User: The target is a UspA domain-containing protein from Actinomycetes.

Target sequence: MEQRPRIVVGVSGSLGSLAAVHRAVAEARRLGGEVLALHAWEPPSGEFGHRRSPCPPLMSAVRELAVTTLAEAMAEAFGGADPGVPLTARTVRGRTAPTLLAAADRPGDLLVLGPSGSWLHRGMRGSVPRACLRRATCPVLVVPRPELAHTLDELSGRLFAARALDAELRGLVAVSGDA

Starting binder: MEEFMEELLEQADALLENATEEQRQRARLMKILYNRALEDPEWMPEIAEQMEILLEQMIEAAEEQQ

Modelled complex:
């Protein structure tokens, strides 16, 4: 039986990661495949900081925020509409690059990256794209940060602007908390 | 202690006028933590400490934007 193509994409809630999600869906539609959208999260002080001063309510709160962030990103990306391909959204505790690499471990996978891993960020020059490109065992597609002029000046059916206009829809996006 | 944590939330809210998404996420985490402290008071001192750290991170981020 042929293995369905699987498109793995990182989600951070940033504008760049929404573009990456839409590109992943487009690739899955083209290939007859499916999308696995992952949001990696870790303690604010890092795993080592957490070990020195454990605070179970902090971990619970960070996990809740991660689930909410993923749900909101899916709602913003699709506005409650069917993405048109099988899509699984999941949060994973861990660093972003190792998480994505572990998930995209089949030869038939496609790893789609945006400027993820940091909310304020250096775009494609961050450590996540570099680590993924060096270590991936499948093709990697890097979606650049949308240029400000390209995105803002047009305010049309562009991926970015369409997502912003769709934000008020109440999304029953197929986002699962069973990750 | 509740009054102290409420003051931390007020300071975080004051930073949101020009906040990045990361700063907004930190403020949201602080609010979740505050509610958790009300539900589980035995952790309130540790939660308040974490909220202080988050606020300090928000202040540092705001200064870097300047």
């Amino acid at each position: 039986m042929e293995q369905r193509p699987r498109i793995v994409v990182g989600v951070s809630g940033s504008l760049g990661s929404l573009a990456a999600v839409h590109r992943a869906v487009a690739e899955a539609r083209r290939l007859g495949g499916e999308v696995l959208a992952l949001h990696a999260w870790e303690p604010p002080s890092g795993e080592f900081g957490h070990r020195r001063s454990p605070c179970p309510p902090l971990m619970s709160a960070v996990r809740e925020l991660a689930v909410t962030t993923l749900a909101e990103a899916m709602a913003e990306a699709f506005g409650g509409a069917d993405p048109g391909v099988p899509l699984t959204a999941r949060t994973v505790r861990g660093r972003t690059a190792p998480t994505l690499l572990a998930a995209a471990d089949r030869p038939g996978d496609l790893l789609v990256l945006g400027p993820s891993g940091s909310w304020l960020h250096r775009g494609m020059r961050g450590s996540v794209p570099r680590a993924c490109l060096r270590r991936a065992t499948c093709p990697v597609l890097v979606v650049p940060r949308p240029e400000l002029a390209h995105t803002l000046d047009e305010l049309s059916g562009r991926l970015f602007a369409a997502r912003a206009l769709d934000a008020e829809l109440r999304g029953l996006v197929a986002v699962s908390g069973d990750a | 202690m509740e009054e102290f944590m409420e003051e931390l939330l007020e300071q975080a809210d004051a930073l949101l006028e020009n906040a990045t998404e990361e700063q907004r996420q930190r403020a949201r985490l602080m609010k979740i933590l505050y509610n958790r402290a009300l539900e589980d008071p035995e952790w309130m001192p540790e939660i308040a400490e974490q909220m202080e750290i988050l606020l300090e991170q928000m202040i540092e981020a705001a200064e870097e934007q300047q």

All structures and binding outcomes here are computed predictions, not measurements.

Binder Glu22 touches target Trp119, Arg28 meets target Leu65 and salt-bridges Glu72, and Ile47 rests on target Pro57. Suppose E22A+R28A+I47Q were introduced. What would happen to binding?

Expert: It would probably weaken greatly, and no reliable pose emerges. Losing the salt bridge or a hydrophobic side chain could be responsible, but the mutations can't be separated.

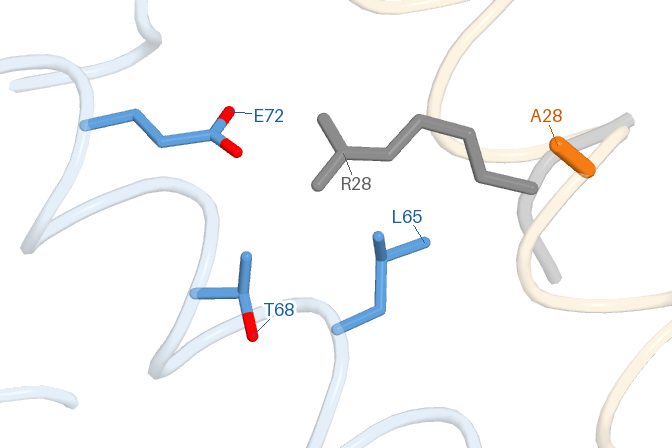
R28A overlaid on the earlier pose near target Leu65, Thr68 and Glu72, with the old side chain gray, the new orange and target residues blue. In every panel, a dashed line is a polar contact in that particular model; the text counts only contacts that most of the models share.

User: Binder Glu21 touches target Trp119, while Glu49 has no lasting contact. Explain what E21Y+E49A does to binding.

Expert: It enhances predicted binding, making this the best design so far. Tyr21 lies against target Ser12 and Gly13 and hydrogen-bonds to Ser12's backbone. That foothold plausibly helps, though Ala49, still away from the target, may contribute.

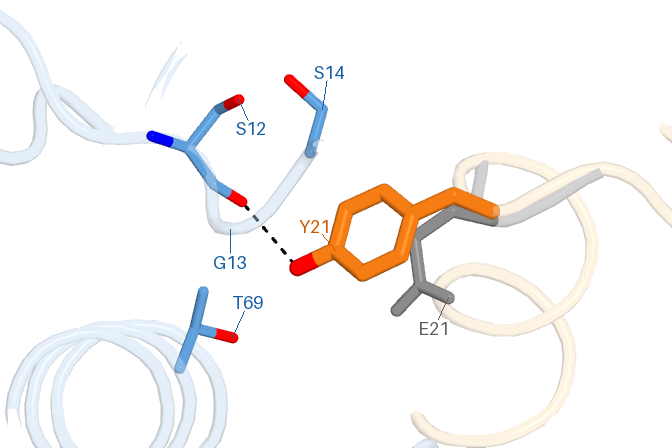
E21Y near target Ser12, Gly13 and Ser14, with the old binder overlaid on the new pose.

User: Binder Arg36 hydrogen-bonds to target Ser60 and salt-bridges Glu64. Does R36Q do anything to binding?

Expert: Yes, it weakens predicted binding. Gln36 keeps the hydrogen bond and touches target Ala61, but loses the salt bridge, suggesting the charge matters.

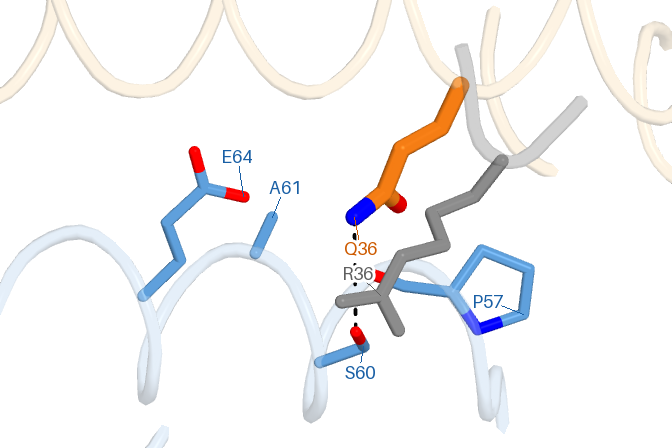
R36Q near target Ser60, Ala61 and Glu64.

User: Binder Trp43 covers target Cys55, Pro56 and Pro57. Predict the outcome of W43Y on complex formation.

Expert: It is predicted to be essentially unaffected, so Trp43 stays. Tyrosine covers the same loop-to-helix junction, where either aromatic ring seems adequate.

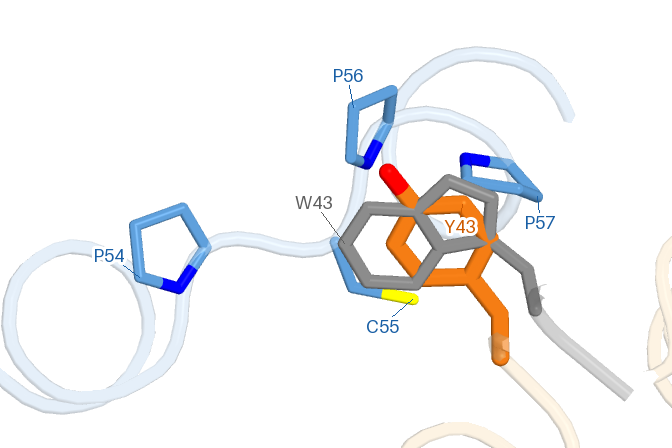
W43Y beside target Cys55, Pro56 and Pro57.

User: Binder Glu22 now lacks a stable target contact. What would happen with E22D?

Expert: Probably little change, and it isn't kept. The pose shifts and the shorter Asp22 touches target Trp119, apparently to no advantage.

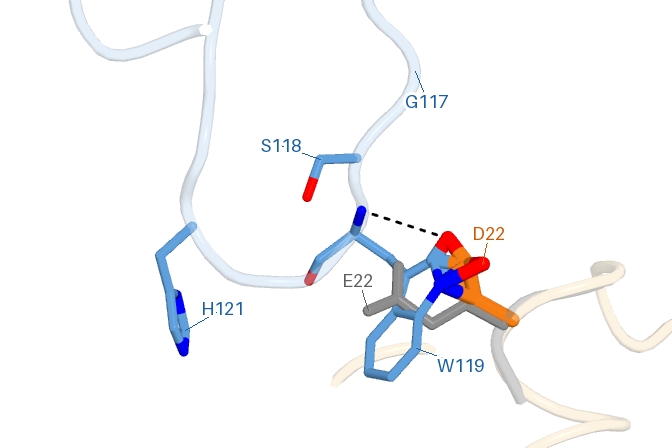
E22D near target Ser118 and Trp119.

User: Binder Tyr21 sits on target Ser12 and Gly13, and Ile32 on target Ala61, Glu64 and Leu65. Explain what Y21E+I32F does.

Expert: It impairs predicted binding. Glu21 gives up the foothold, Phe32 misses target Ala61, and binder Arg36 loses its hydrogen bond to target Ser60. Either mutation could be responsible.

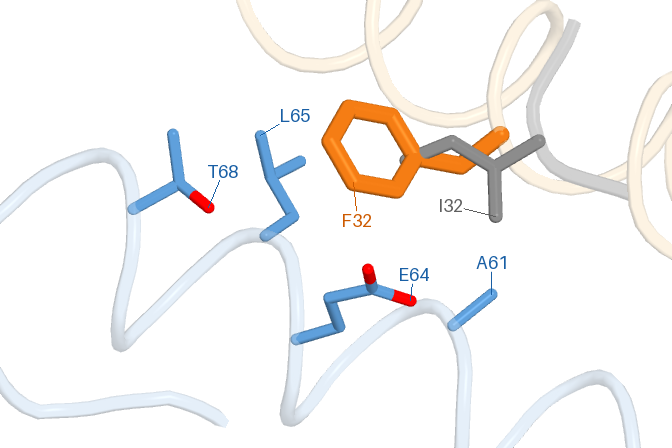
I32F near target Ala61, Glu64 and Leu65.

User: Binder Leu16 makes no regular target contact, and Gln25 hydrogen-bonds to target Thr69. Does L16P+Q25K do anything?

Expert: Yes, modelled binding weakens. Lys25 trades that bond for contact with target Leu65. Pro16 stays off the target but may disrupt the binder's first helix, so the cause is uncertain.

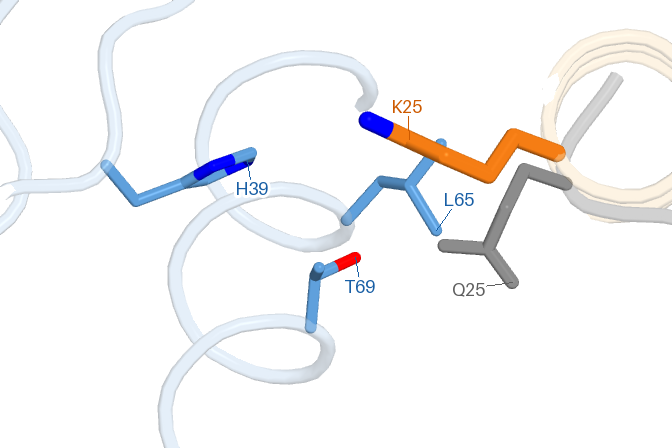
Q25K near target Leu65 and Thr69.

User: Binder Ile47 rests on target Pro57. Predict the outcome of I47K.

Expert: Complex formation is predicted to be strongly disfavoured, with no dependable pose. W43Y lost this same contact harmlessly, so lysine's charge may instead disturb the local packing or the binder's fold.

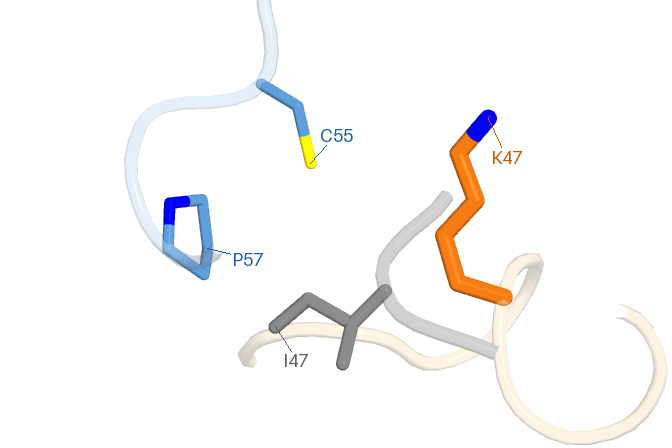
I47K near target Cys55 and Pro57.

User: Binder Ile32 meets target Ala61, Glu64 and Leu65. Suppose I32L were introduced. What would happen?

Expert: Binding would likely improve, and this becomes the best design so far. Leu32 keeps those partners, but the pose shifts, and binder Arg36 gains contact with target Pro57 and a hydrogen bond to Ser60's backbone. Leucine's different branching may let the helices sit together better.

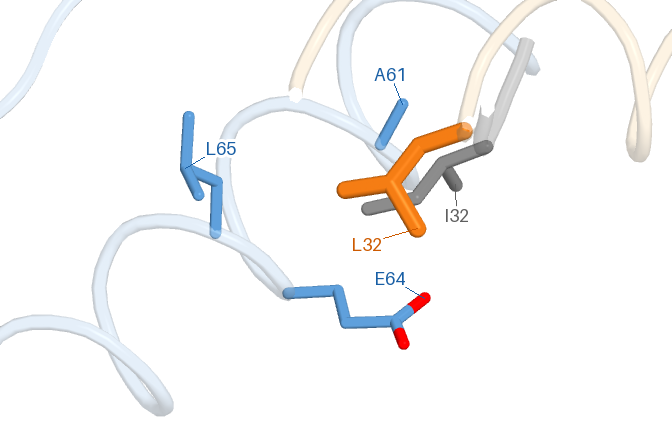
I32L against target Ala61, Glu64 and Leu65.

User: Binder Leu32 now fills that spot on the target helix. Explain what L32Y does.

Expert: It impairs predicted binding, although Tyr32 retains the contacts and adds a hydrogen bond to target Thr68. The contacts don't explain this; perhaps the ring is too bulky.

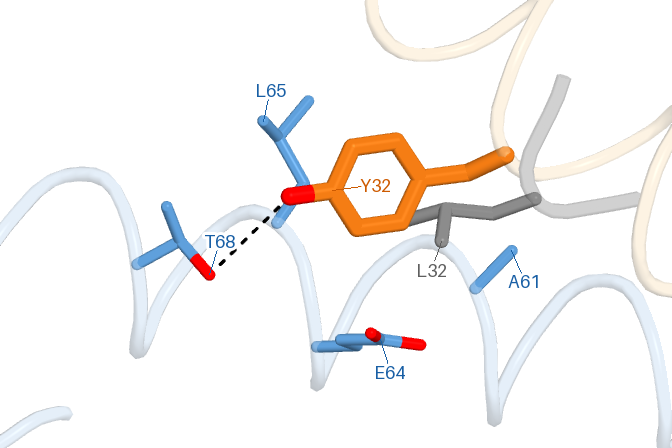
L32Y near target Ala61, Glu64, Leu65 and Thr68.

User: Binder Asp40 grazes target Pro57, Trp43 covers target Cys55 through Pro57, and Gln50 touches target Leu58. Does D40H+W43Y+Q50H do anything?

Expert: Yes, it strengthens predicted binding and is carried forward as the best design so far. His40 settles against target Pro57, Tyr43 and His50 keep their predecessors' partners, and binder Glu46 gains a hydrogen bond to target Ser53. Rings may suit this proline-rich patch. W43Y alone was neutral, which points to the histidines or the combination.

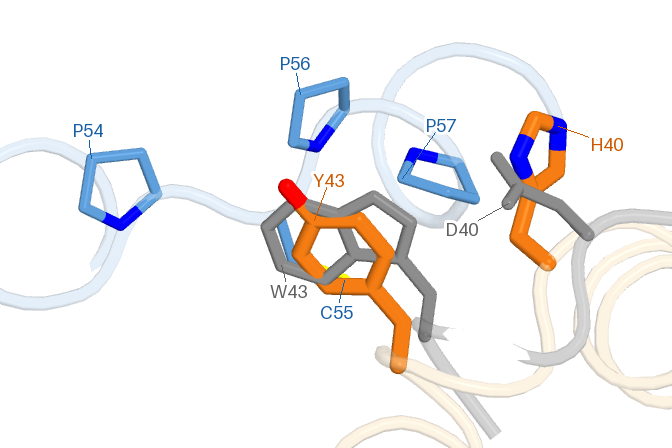
W43Y and D40H beside target Cys55, Pro56 and Pro57.

User: Binder Arg36 engages target Pro57, Ser60, Ala61 and Glu64, while Leu54 has no persistent contact. Predict the outcome of R36P+L54V.

Expert: Complex formation is predicted to be heavily disfavoured. Pro36 only brushes target Pro57, and the pose shifts, bringing Val54 against target Pro44 and binder Leu32 off target Ala61 and Glu64. Proline removes arginine's polar bonds and probably distorts the helix, though L54V may share the blame.

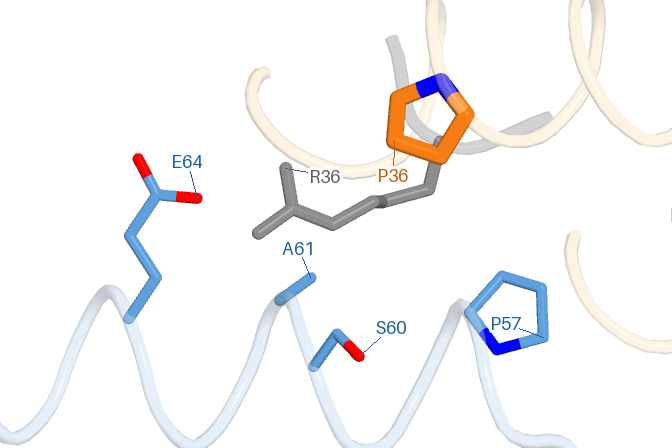
R36P near target Pro57, Ser60, Ala61 and Glu64.

User: Binder Leu29 nestles against target Ala61, Val62 and Leu65. What would happen with L29E?

Expert: Binding would probably weaken sharply. Glu29 keeps target Leu65 and salt-bridges target Arg122, but in a shifted pose where binder Leu32 and Leu33 both leave target Ala61. This hydrophobic patch seems to reject the charge.

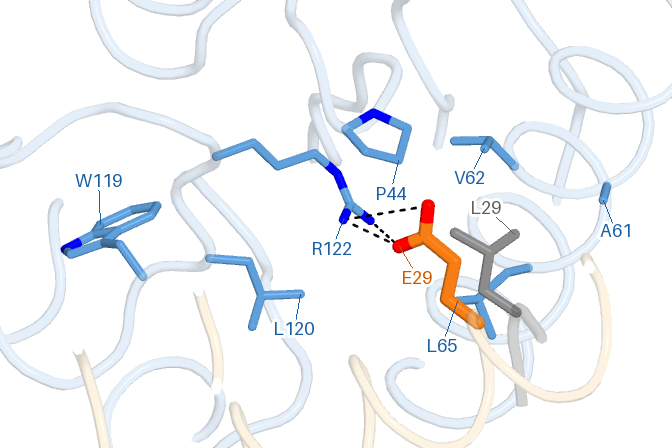
L29E near target Ala61, Val62, Leu65 and Arg122.

User: Binder Arg26 has no consistent target contact, Arg36 bonds to target Ser60 and Glu64, and Tyr43 covers target Cys55 through Pro57. Explain what R26M+R36Y+Y43I does.

Expert: It severely impairs predicted binding, leaving no trustworthy pose. Removing both the charge at 36 and the ring at 43 is a plausible cause, though each mutation's share is unknown.

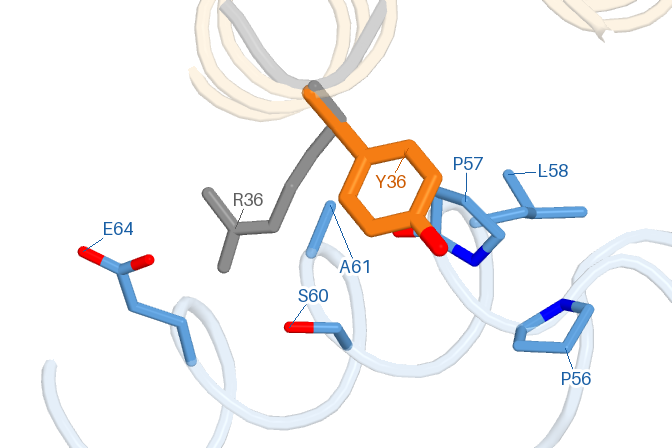
R36Y overlaid on the earlier pose near target Pro57, Ser60 and Glu64.

User: Binder Leu32 contacts target Ala61, Glu64 and Leu65, and Leu33 contacts target Leu58 and Ala61. Does L32V+L33A do anything?

Expert: Yes, modelled binding falls steeply. The pose shifts, Val32 reaches only target Ala61, and Ala33 hardly meets target Leu58. The smaller side chains probably leave the hydrophobic centre underfilled.

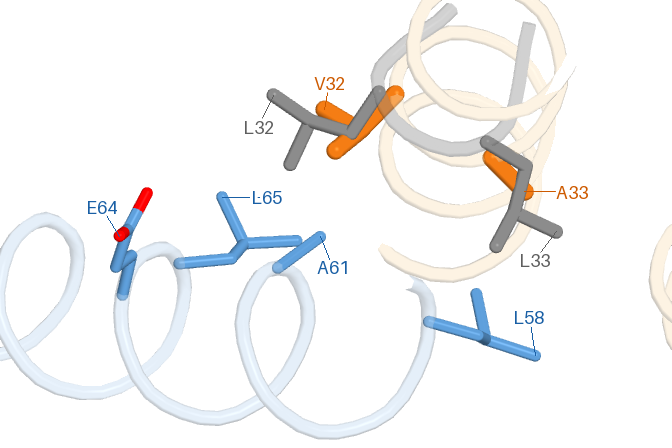
L32V and L33A near target Leu58, Ala61, Glu64 and Leu65.

User: Binder Gln25 bonds to target Thr69, Leu33 meets target Leu58 and Ala61, and Tyr43 covers target Cys55 through Pro57. Predict the outcome of Q25E+L33F+Y43E.

Expert: Complex formation is predicted to be strongly disfavoured, and the binder finds no convincing placement. Phe33 might crowd the centre, and Glu43 puts charge where a ring covered nonpolar surface, but no mutation is isolated.

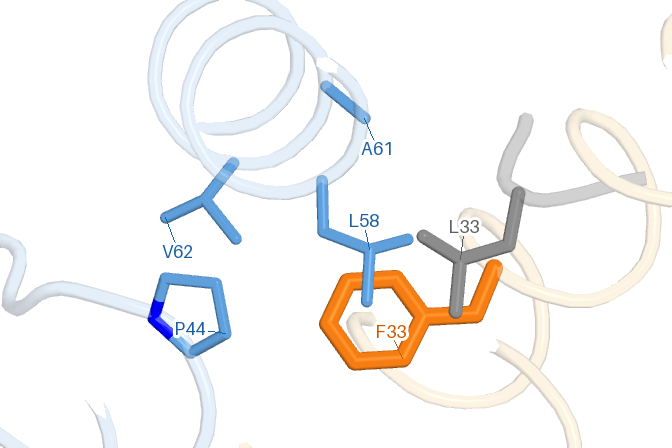
L33F near target Leu58, Ala61 and Val62.

User: Binder Glu22 has no settled contact, Leu32 meets target Ala61, Glu64 and Leu65, and His40 touches target Pro57. What would happen with E22Q+L32W+H40I?

Expert: Binding would probably weaken greatly. Gln22 skims target Ser118 and Trp119, and Ile40 still touches target Pro57. The pose shifts, with Trp32 and binder Leu33 both missing target Ala61. Excess bulk at 32 would fit the L32Y result, though the other mutations may contribute.

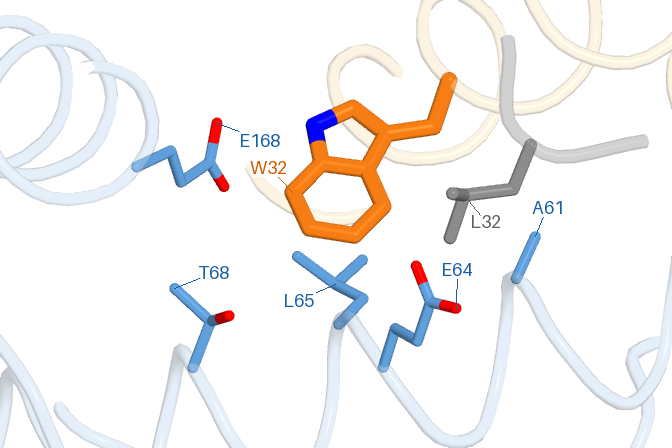
L32W near target Ala61, Glu64 and Leu65.

User: Which design is best overall, and what does this target want?

Expert: The best carries E21Y+I32L+D40H+W43Y+E49A+Q50H. It is predicted to bind far better than the starting binder, with a confidently modelled interface.

Final binder: MEEFMEELLEQADALLENATYEQRQRARLMKLLYNRALEHPEYMPEIAAHMEILLEQMIEAAEEQQ

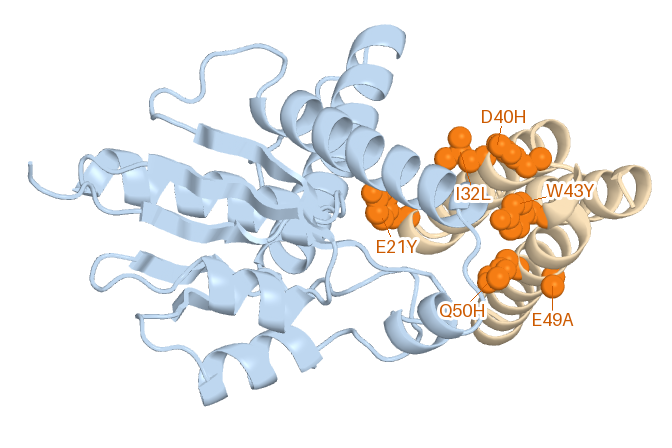
The final complex, with the target pale blue, the binder pale orange and the changed side chains as orange spheres.

The predictions favour leucines at binder positions 29, 32 and 33, covering the target helix from Leu58 to Leu65. Polar residues flank them: Arg36 bonds to target Ser60 and Glu64, while Arg28 pairs with target Glu72 and Gln25 with target Thr69, though these last two were never changed alone.

At one end, the favoured design has binder Tyr21 on the target's Ser12 loop. At the other, an aromatic at 43 covers target Cys55 through Pro57, with binder His40 and His50 alongside and Glu46 reaching target Ser53.

The predictions argue against charge at binder positions 29 or 47, aromatic bulk at 32 and loss of Arg36. With less certainty, they also disfavour shrinking the central leucines, removing the ring at 43 and putting proline in the helices. A new hydrogen bond or salt bridge is not expected to make up for a poorer hydrophobic fit.